Tuning a nanobody against a bacterial glyoxalase

The nanobody covered a patch on a glyoxalase from Pseudomonadota where an alanine-rich helix lay beside a short strand and a loop. The helix offered a mostly nonpolar face, while the strand and loop presented charged side chains and backbone groups available for hydrogen bonding.

Target sequence: MFTHAFVGSNDIEKSRQFYDATMGVLGYQNVVPPEAGQLVYAGPTGTFIVGPPLNGEPATHANGGTLGFAAPDDATVAAWHAAGLAAGGRCDGEPGPRERAPNQSVGAYLRDPDGNKICAFHMRH

Starting nanobody: EVQLVESGGGVVQPGRSLRLSCAASGFTLSDYSLHWVRQAPGKGLEWIGNIYPDGTIYYNPSLKSLVTISRDDSTNTLYLQMNSLRAEDTAIYYCAKLGPKDEDDPGKGSELYWGKGTLVTVSS

The two are predicted to dock like this:
């Protein structure tokens, strides 16, 4: 469905600490060197990019915007959420079944260091 | 005042077991999710596992066979049992509680509130 997603960062080193931890739990590694000024996590179904906004203004999070990542099981959702908390993120929803998700699918929500809302879900069918 | 105080660290030989304690004051442990996290020398923070208010426990998959988390509500204390300790388990061990939302920035969410940590050294 998507080729890539991009979220803004005001401090790329804080973002690197956070996303190396959270994306690492999901099995993805940053594929660009530190001097690139961006983070790039490439996967088989798309690419996730973190960096400063192209217009040079401070990064902001979109109200109502959420990016979701697939997790293979409930334990990985919990590990993803806890790793983010340990790495400078904030909780915006602890792991649990979500009323708008099918079949007791479990999700958790984080805010990254710049306030971008992200989630991880184990989708049950 | 909310406090988390870890104890039970020290020097231990490889292959031995150790139980760490986290005594909580100023809040009821069973009302919050609680985490164990460690930091080895020169390394980043590594999440060990957590317990939710309903008693559900998750572990870091790489540590699952080596650790057990428990909570004693009557003493308001969280425990970490570690078995078959290895030199790479040398670290500062922290307990942490999910803190309240920041009322000065209500869109931010909640972050972990950390104890001071207890040092475990695994050495022959």
């Amino acid at each position: 469905m998507f080729t890539h997603a991009f979220v803004g960062s005001n401090d790329i080193e804080k973002s690197r600490q956070f996303y190396d931890a959270t994306m690492g739990v999901l099995g993805y590694q940053n594929v660009v060197p530190p001097e690139a000024g961006q983070l790039v996590y490439a996967g088989p179904t798309g690419t996730f990019i973190v960096g400063p906004p192209l217009n040079g203004e401070p990064a902001t999070h979109a109200n109502g915007g959420t990016l979701g990542f697939a997790a293979p099981d409930d334990a990985t959702v919990a590990a993803w959420h806890a790793a983010g908390l340990a790495a400078g993120g904030r909780c915006d929803g602890e792991p649990g079944p979500r009323e708008r998700a099918p079949n007791q699918s479990v999700g958790a929500y984080l805010r990254d260091p710049d306030g971008n809302k992200i989630c991880a879900f184990h989708m049950r069918h | 005042e909310v406090q988390l105080v870890e104890s039970g660290g020290g020097v231990v030989q490889p292959g031995r077991s150790l139980r760490l304690s986290c005594a909580a004051s100023g809040f009821t442990l069973s009302d919050y999710s609680l985490h164990w996290v460690r930091q080895a020398p020169g390394k980043g923070l590594e999440w060990i596992g957590n317990i939710y208010p309903d008693g559900t426990i998750y572990y870091n998959p790489s540590l699952k066979s080596l650790v057990t988390i428990s909570r004693d509500d009557s003493t308001n204390t969280l425990y970490l049992q570690m078995n078959s300790l290895r030199a790479e388990d040398t670290a500062i061990y922290y307990c942490a509680k999910l803190g309240p939302k920041d009322e000065d920035d209500p869109g931010k969410g909640s972050e972990l509130y950390w104890g001071k940590g207890t040092l475990v050294t695994v050495s022959s």

All structures and effects on binding were predicted computationally, and none was measured. Residues are numbered sequentially along each chain, without an antibody numbering scheme. Each variant was built on the incumbent, meaning the best design so far, and compared with it.

1. The first variant changed lysine 101 to tyrosine in CDR3, where the lysine had only grazed target Asp92. It ranked lower than the starting design, and no reliable binding pose emerged. Removing a positive charge near the aspartate may have cost some attraction, although so faint a contact was thin evidence.

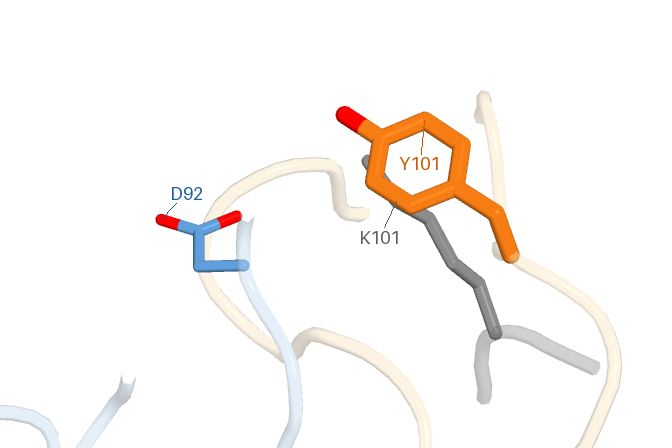
Lysine 101 to tyrosine is shown near target Asp92, with the old side chain in gray, the new one in orange and the target in blue. Dashes in these pictures mark polar contacts in a single prediction; only those that persist from model to model count as bonds in the text.

2. In CDR1, the change of histidine 35 to leucine replaced a ring that rested on Ala82 of the target helix. This was predicted to be deleterious. The complex could not be modelled with confidence, so the leucine's contacts were unknown. Although a nonpolar side chain generally suits an alanine neighbour, the histidine's flat shape or polarity may have fitted this site better.

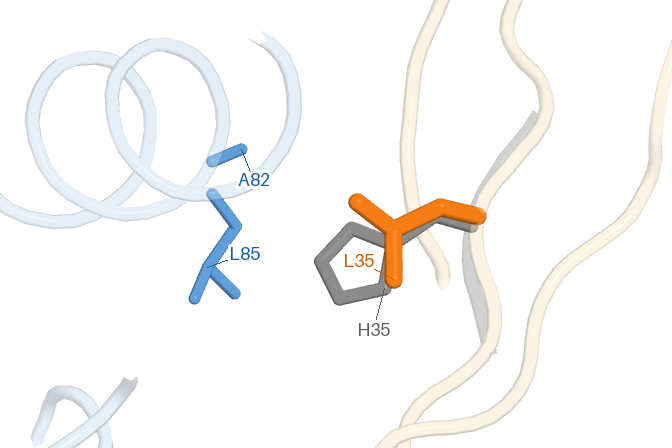
Histidine 35 to leucine is shown with target Ala82 and Leu85.

3. Changing leucine 112 to methionine altered a CDR3 residue that lay against target Leu85. The variant ranked far lower and had no dependable pose. Both side chains are hydrophobic and similar in size, which suggested that the branched shape of leucine mattered and that the more flexible methionine was a poor substitute.

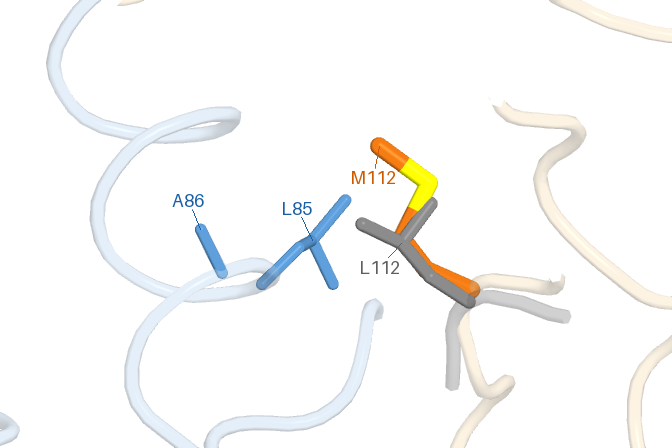
Leucine 112 to methionine is shown with target Leu85 and Ala86.

4. This variant combined tyrosine 52 to aspartate, tyrosine 58 to phenylalanine and leucine 98 to phenylalanine. In CDR2, Tyr52 had touched target Glu94 and Pro95, and Tyr58 target Ala75 and Ala78. In CDR3, Leu98 had sat among target Leu85, Cys91 and Glu94. The set was predicted to be strongly deleterious, leaving the binder's placement uncertain. An aspartate repelled by Glu94 or a ring too bulky for position 98 could have been responsible, but the effects could not be separated.

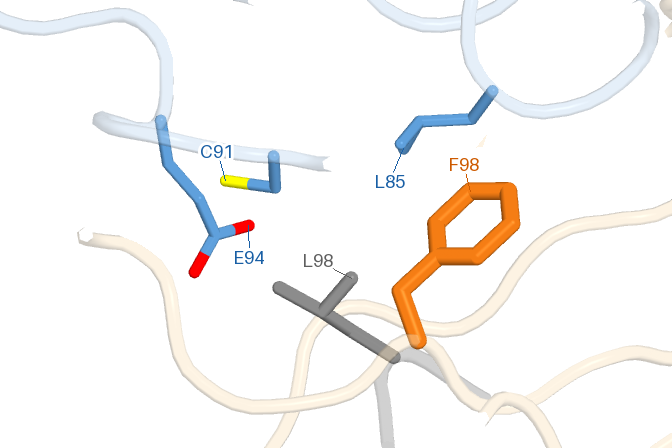
Leucine 98 to phenylalanine is shown with target Leu85, Cys91 and Glu94, with the variant overlaid on the incumbent's pose.

5. The change of glutamate 111 to arginine reversed the charge of a CDR3 residue that leaned on target Arg90 and formed a salt bridge with it. The variant ranked higher and became the incumbent. The new arginine still lay against Arg90, now with like charges close together, and binder Gly109 lost its backbone hydrogen bond to that residue. These contacts did not explain the gain, but the salt bridge was evidently dispensable in the prediction.

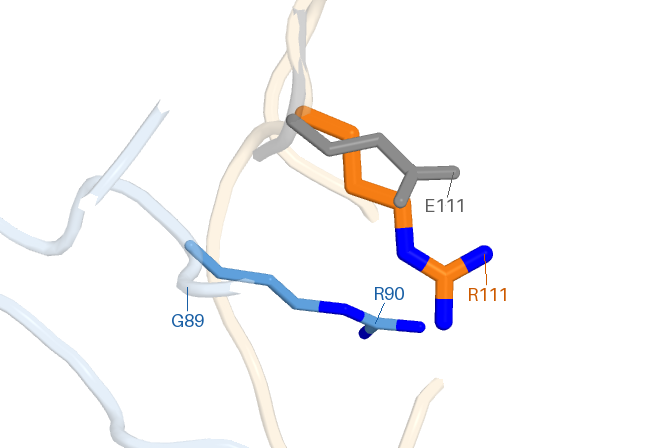
Glutamate 111 to arginine is shown with target Gly89 and Arg90.

6. Next came tyrosine 58 to leucine, replacing a ring that in this incumbent spanned target Asp74, Ala75 and Ala78. The change was predicted to be deleterious. Leucine reached only Ala78, so a broad aromatic side chain probably covered this end of the helix better than a shorter aliphatic one.

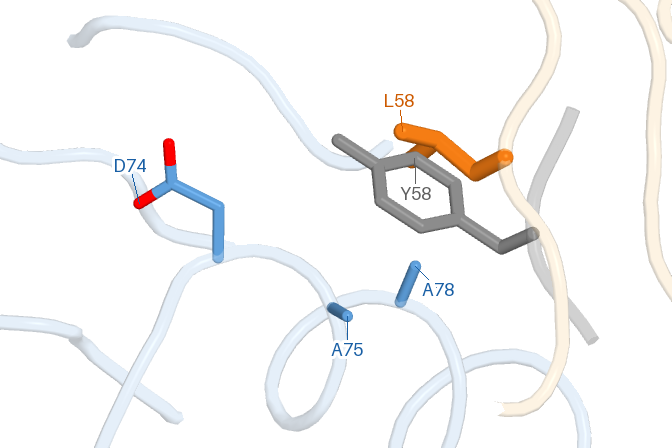
Tyrosine 58 to leucine is shown with target Asp74, Ala75 and Ala78.

7. Serine 33 to proline, glycine 109 to leucine and serine 110 to aspartate were made together. Binder Ser33 had hydrogen-bonded to target Glu94, Gly109 had brushed target Arg90 and Cys91, and Ser110 had formed a backbone-to-backbone hydrogen bond with Cys91. The combination ranked far lower, with no trustworthy pose. Proline removed a hydrogen-bonding hydroxyl, and the other changes may have disturbed the loop along the target strand, but none could be blamed individually.

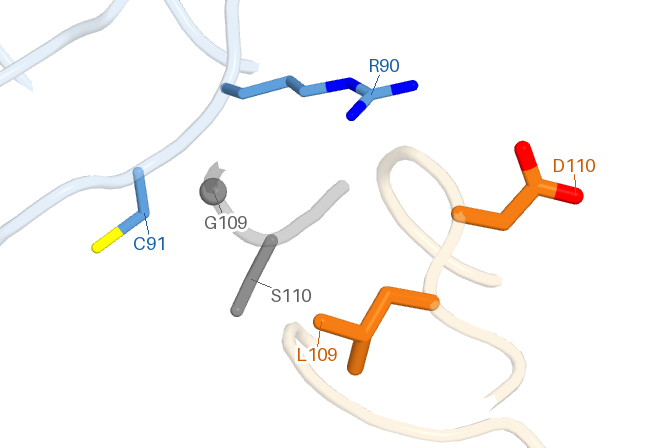
Serine 110 to aspartate and glycine 109 to leucine are shown with target Arg90 and Cys91, with the variant overlaid on the incumbent's pose.

8. Leucine 34 to asparagine, glycine 107 to threonine and serine 110 to glycine were also made together. Binder Leu34 had no consistent target contact, Gly107 had skimmed the target's own Arg111, and Ser110 had held the backbone bond to target Cys91. The set was predicted to be beneficial, and all three changes were carried forward. Asn34 made no lasting contact either, Thr107 settled against target His61, and Gly110 kept the bond to Cys91. Binder Gly109 also regained its backbone bond to target Arg90. The added packing or a better-seated loop may have helped, though no change was tested alone.

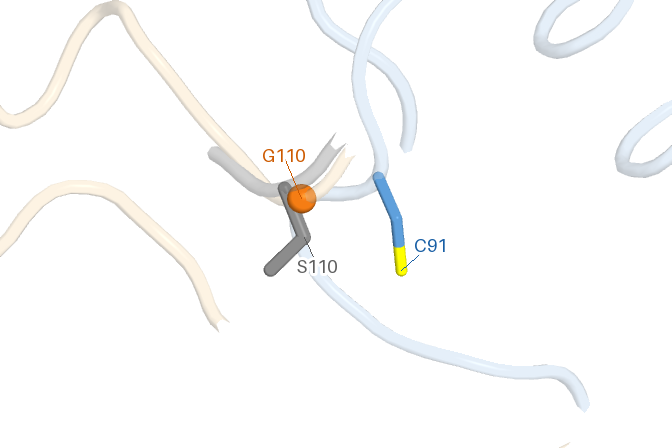
Serine 110 to glycine is shown with target Cys91.

9. Changing glycine 110 to valine put a branched side chain on the residue whose backbone paired with target Cys91. This variant ranked far below the incumbent and could not be placed reliably. Since serine and glycine had both supported the pairing, valine was probably too bulky or too restrictive for the backbone shape needed there.

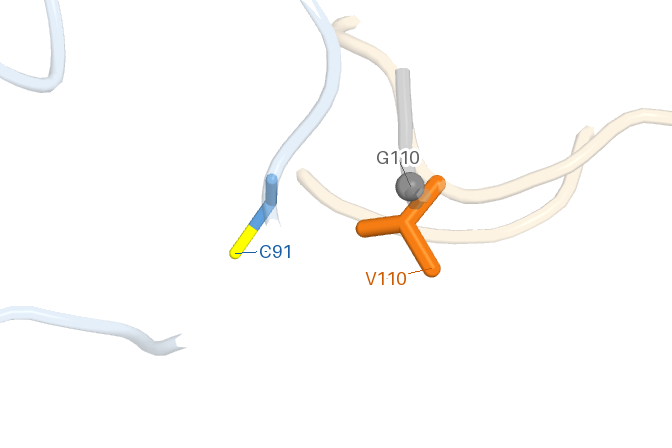
Glycine 110 to valine is shown with target Cys91.

10. The change of lysine 108 to aspartate reversed a CDR3 charge that made only glancing contact with target Arg90. It was predicted to be strongly deleterious. The aspartate found no stable partner on the target, and neighbouring Thr107 lost its contact with target His61. An acid near an arginine might have been expected to help, but the loop may instead have shifted away from a useful position.

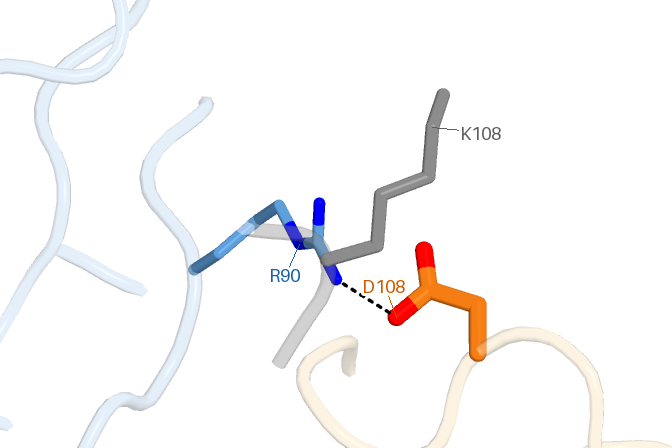
Lysine 108 to aspartate is shown with target Arg90, with the incumbent overlaid on the variant's pose.

11. This variant carried tyrosine 52 to isoleucine, leucine 98 to lysine and leucine 112 to tryptophan. The tyrosine had rested on target Glu94 and Pro95. Both leucines had touched target Leu85, with Leu98 also reaching Cys91 and Glu94. The result ranked far lower, and its binding geometry was unresolved. A charge and a large ring may each have been hard to accommodate around Leu85, although the share of each change was unknown.

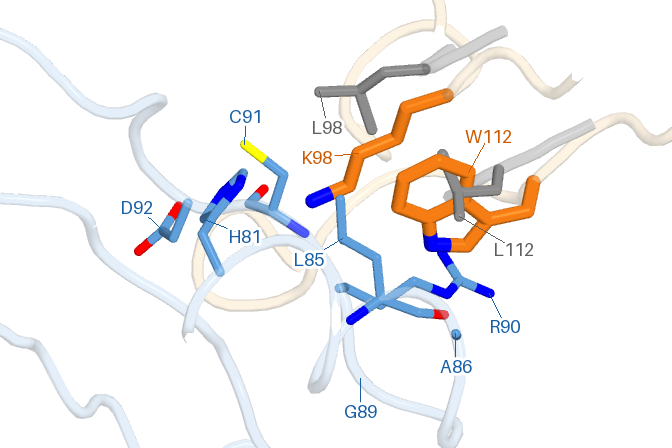
Leucine 98 to lysine and leucine 112 to tryptophan are overlaid on the incumbent's pose, with target His81, Leu85, Ala86, Gly89, Arg90, Cys91 and Asp92.

12. The single change of tyrosine 52 to serine removed the ring lying on target Glu94 and Pro95. The variant ranked far higher and took over as incumbent. Ser52 had no persistent target contact, but binder Tyr58 now reached Pro95. A plausible reading was that the large side chain at position 52 had obstructed a better fit. Aspartate and isoleucine had been tried there only alongside other changes, so whether they would also have helped remained open.

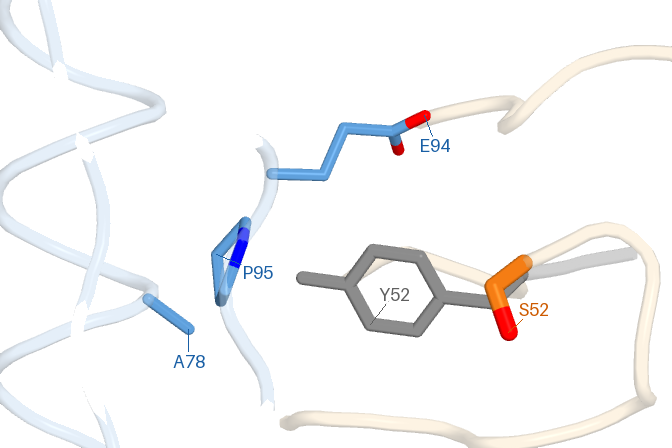
Tyrosine 52 to serine is shown with target Ala78, Glu94 and Pro95.

13. With glycine 109 to tryptophan, a large ring was added to a residue that had a backbone hydrogen bond to target Arg90. The change was predicted to be deleterious. Tryptophan kept that bond and also packed against Arg90, so the contacts alone did not account for the drop. The loop may have depended on the conformational freedom of glycine.

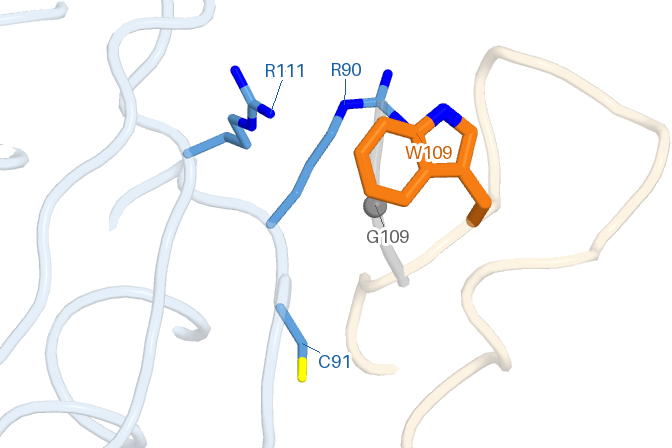
Glycine 109 to tryptophan is shown with target Arg90, Cys91 and Arg111, with the incumbent overlaid on the variant's pose.

14. Changing leucine 112 to alanine shortened a side chain that met target Leu85. The variant ranked far lower, and no convincing pose was found. Alanine was probably too short to maintain the hydrophobic contact. Together with the methionine result, this suggested that both reach and shape mattered at this position.

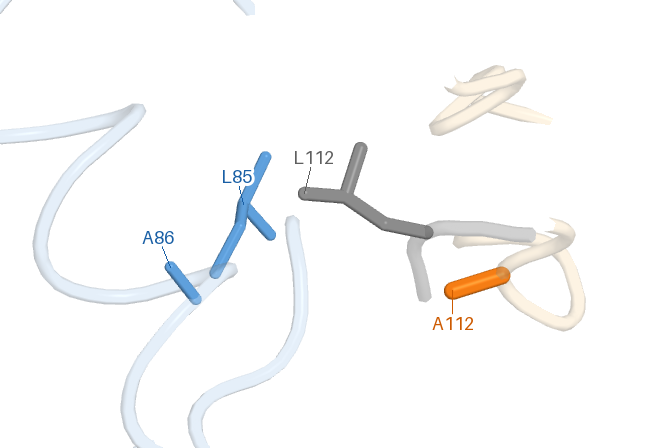
Leucine 112 to alanine is shown with target Leu85 and Ala86, with the variant overlaid on the incumbent's pose.

15. Leucine 98 to histidine, threonine 107 to tyrosine and arginine 111 to tyrosine were combined in CDR3. The leucine had contacted target Leu85, Cys91 and Glu94, the threonine target His61, and the arginine target Arg90. Together the changes were predicted to be strongly deleterious. His98 kept Cys91 and Glu94 but lost Leu85. Tyr107 packed against His61, hydrogen-bonded to it and made a backbone hydrogen bond with Arg90, while Tyr111 lay on target Gly89 and Arg90. Losing the Leu85 contact may have outweighed these additions, though the variant did not isolate that effect.

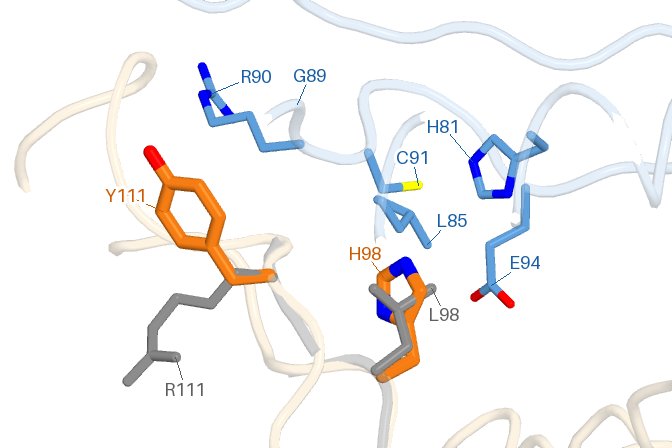
Leucine 98 to histidine and arginine 111 to tyrosine are shown with target His81, Leu85, Gly89, Arg90, Cys91 and Glu94.

16. The change of leucine 98 to asparagine placed an amide where the leucine had nestled among target Leu85, Cys91 and Glu94. It ranked far lower and gave no well-defined complex. Asparagine has roughly the shape of leucine but is polar, so the site probably needed a hydrophobic side chain. That reading also fitted the combinations containing lysine or histidine there.

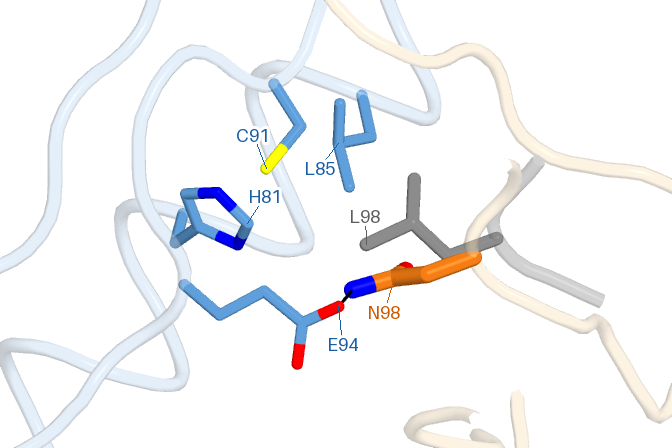
Leucine 98 to asparagine is shown with target His81, Leu85, Cys91 and Glu94.

17. Changing tyrosine 58 to isoleucine replaced the ring that now touched target Asp74, Ala78 and Pro95. This was predicted to be strongly deleterious. Like leucine before it, isoleucine retained only Ala78. The larger penalty may have reflected the tyrosine's newer role in spanning the target's helix and loop.

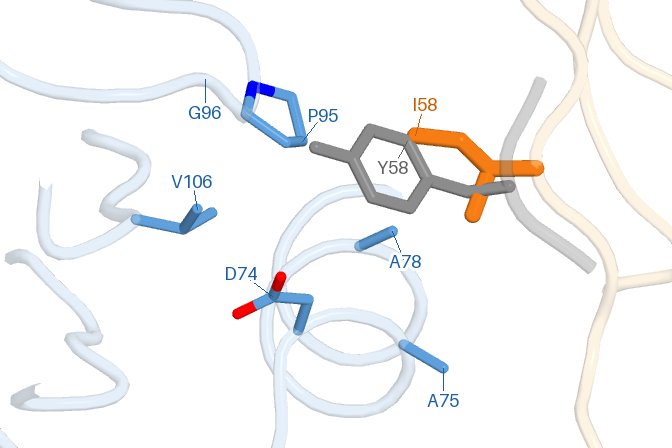
Tyrosine 58 to isoleucine is shown with target Asp74, Ala75, Ala78, Pro95, Gly96 and Val106.

The best design overall was variant 12, which ranked far higher than the start and had a confidently predicted interface. It carried leucine 34 to asparagine, tyrosine 52 to serine, glycine 107 to threonine, serine 110 to glycine and glutamate 111 to arginine.

Final nanobody: EVQLVESGGGVVQPGRSLRLSCAASGFTLSDYSNHWVRQAPGKGLEWIGNISPDGTIYYNPSLKSLVTISRDDSTNTLYLQMNSLRAEDTAIYYCAKLGPKDEDDPTKGGRLYWGKGTLVTVSS

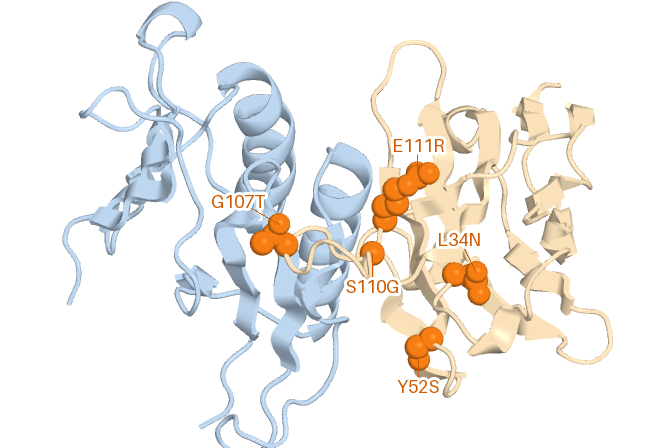
The final complex is shown with the target in pale blue, the binder in pale orange and the side chains that differ from the start as orange spheres.

For this target, the predictions favored leucines at binder positions 98 and 112, both against target Leu85. Every variant that replaced either ranked far lower. They also favored tyrosine at 58, reaching from the target helix to Pro95, together with a small serine at 52. Framework Trp47 and Trp114 covered the helix's alanines, although neither was varied.

Along the target strand, the predictions favored glycines at binder positions 109 and 110, with backbone hydrogen bonds to Arg90 and Cys91. Around this core, the best design had Ser33 bonded to target Glu94, Lys101 in a salt bridge with target Asp92, and Thr107 against target His61. Basic residues outranked acidic ones at binder positions 108 and 111, despite the nearby target Arg90. The changes to avoid, as predicted, were polar residues at 98, shorter or more flexible ones at 112, aliphatic ones at 58, added bulk at 109 or 110, leucine at 35 and tyrosine at 101.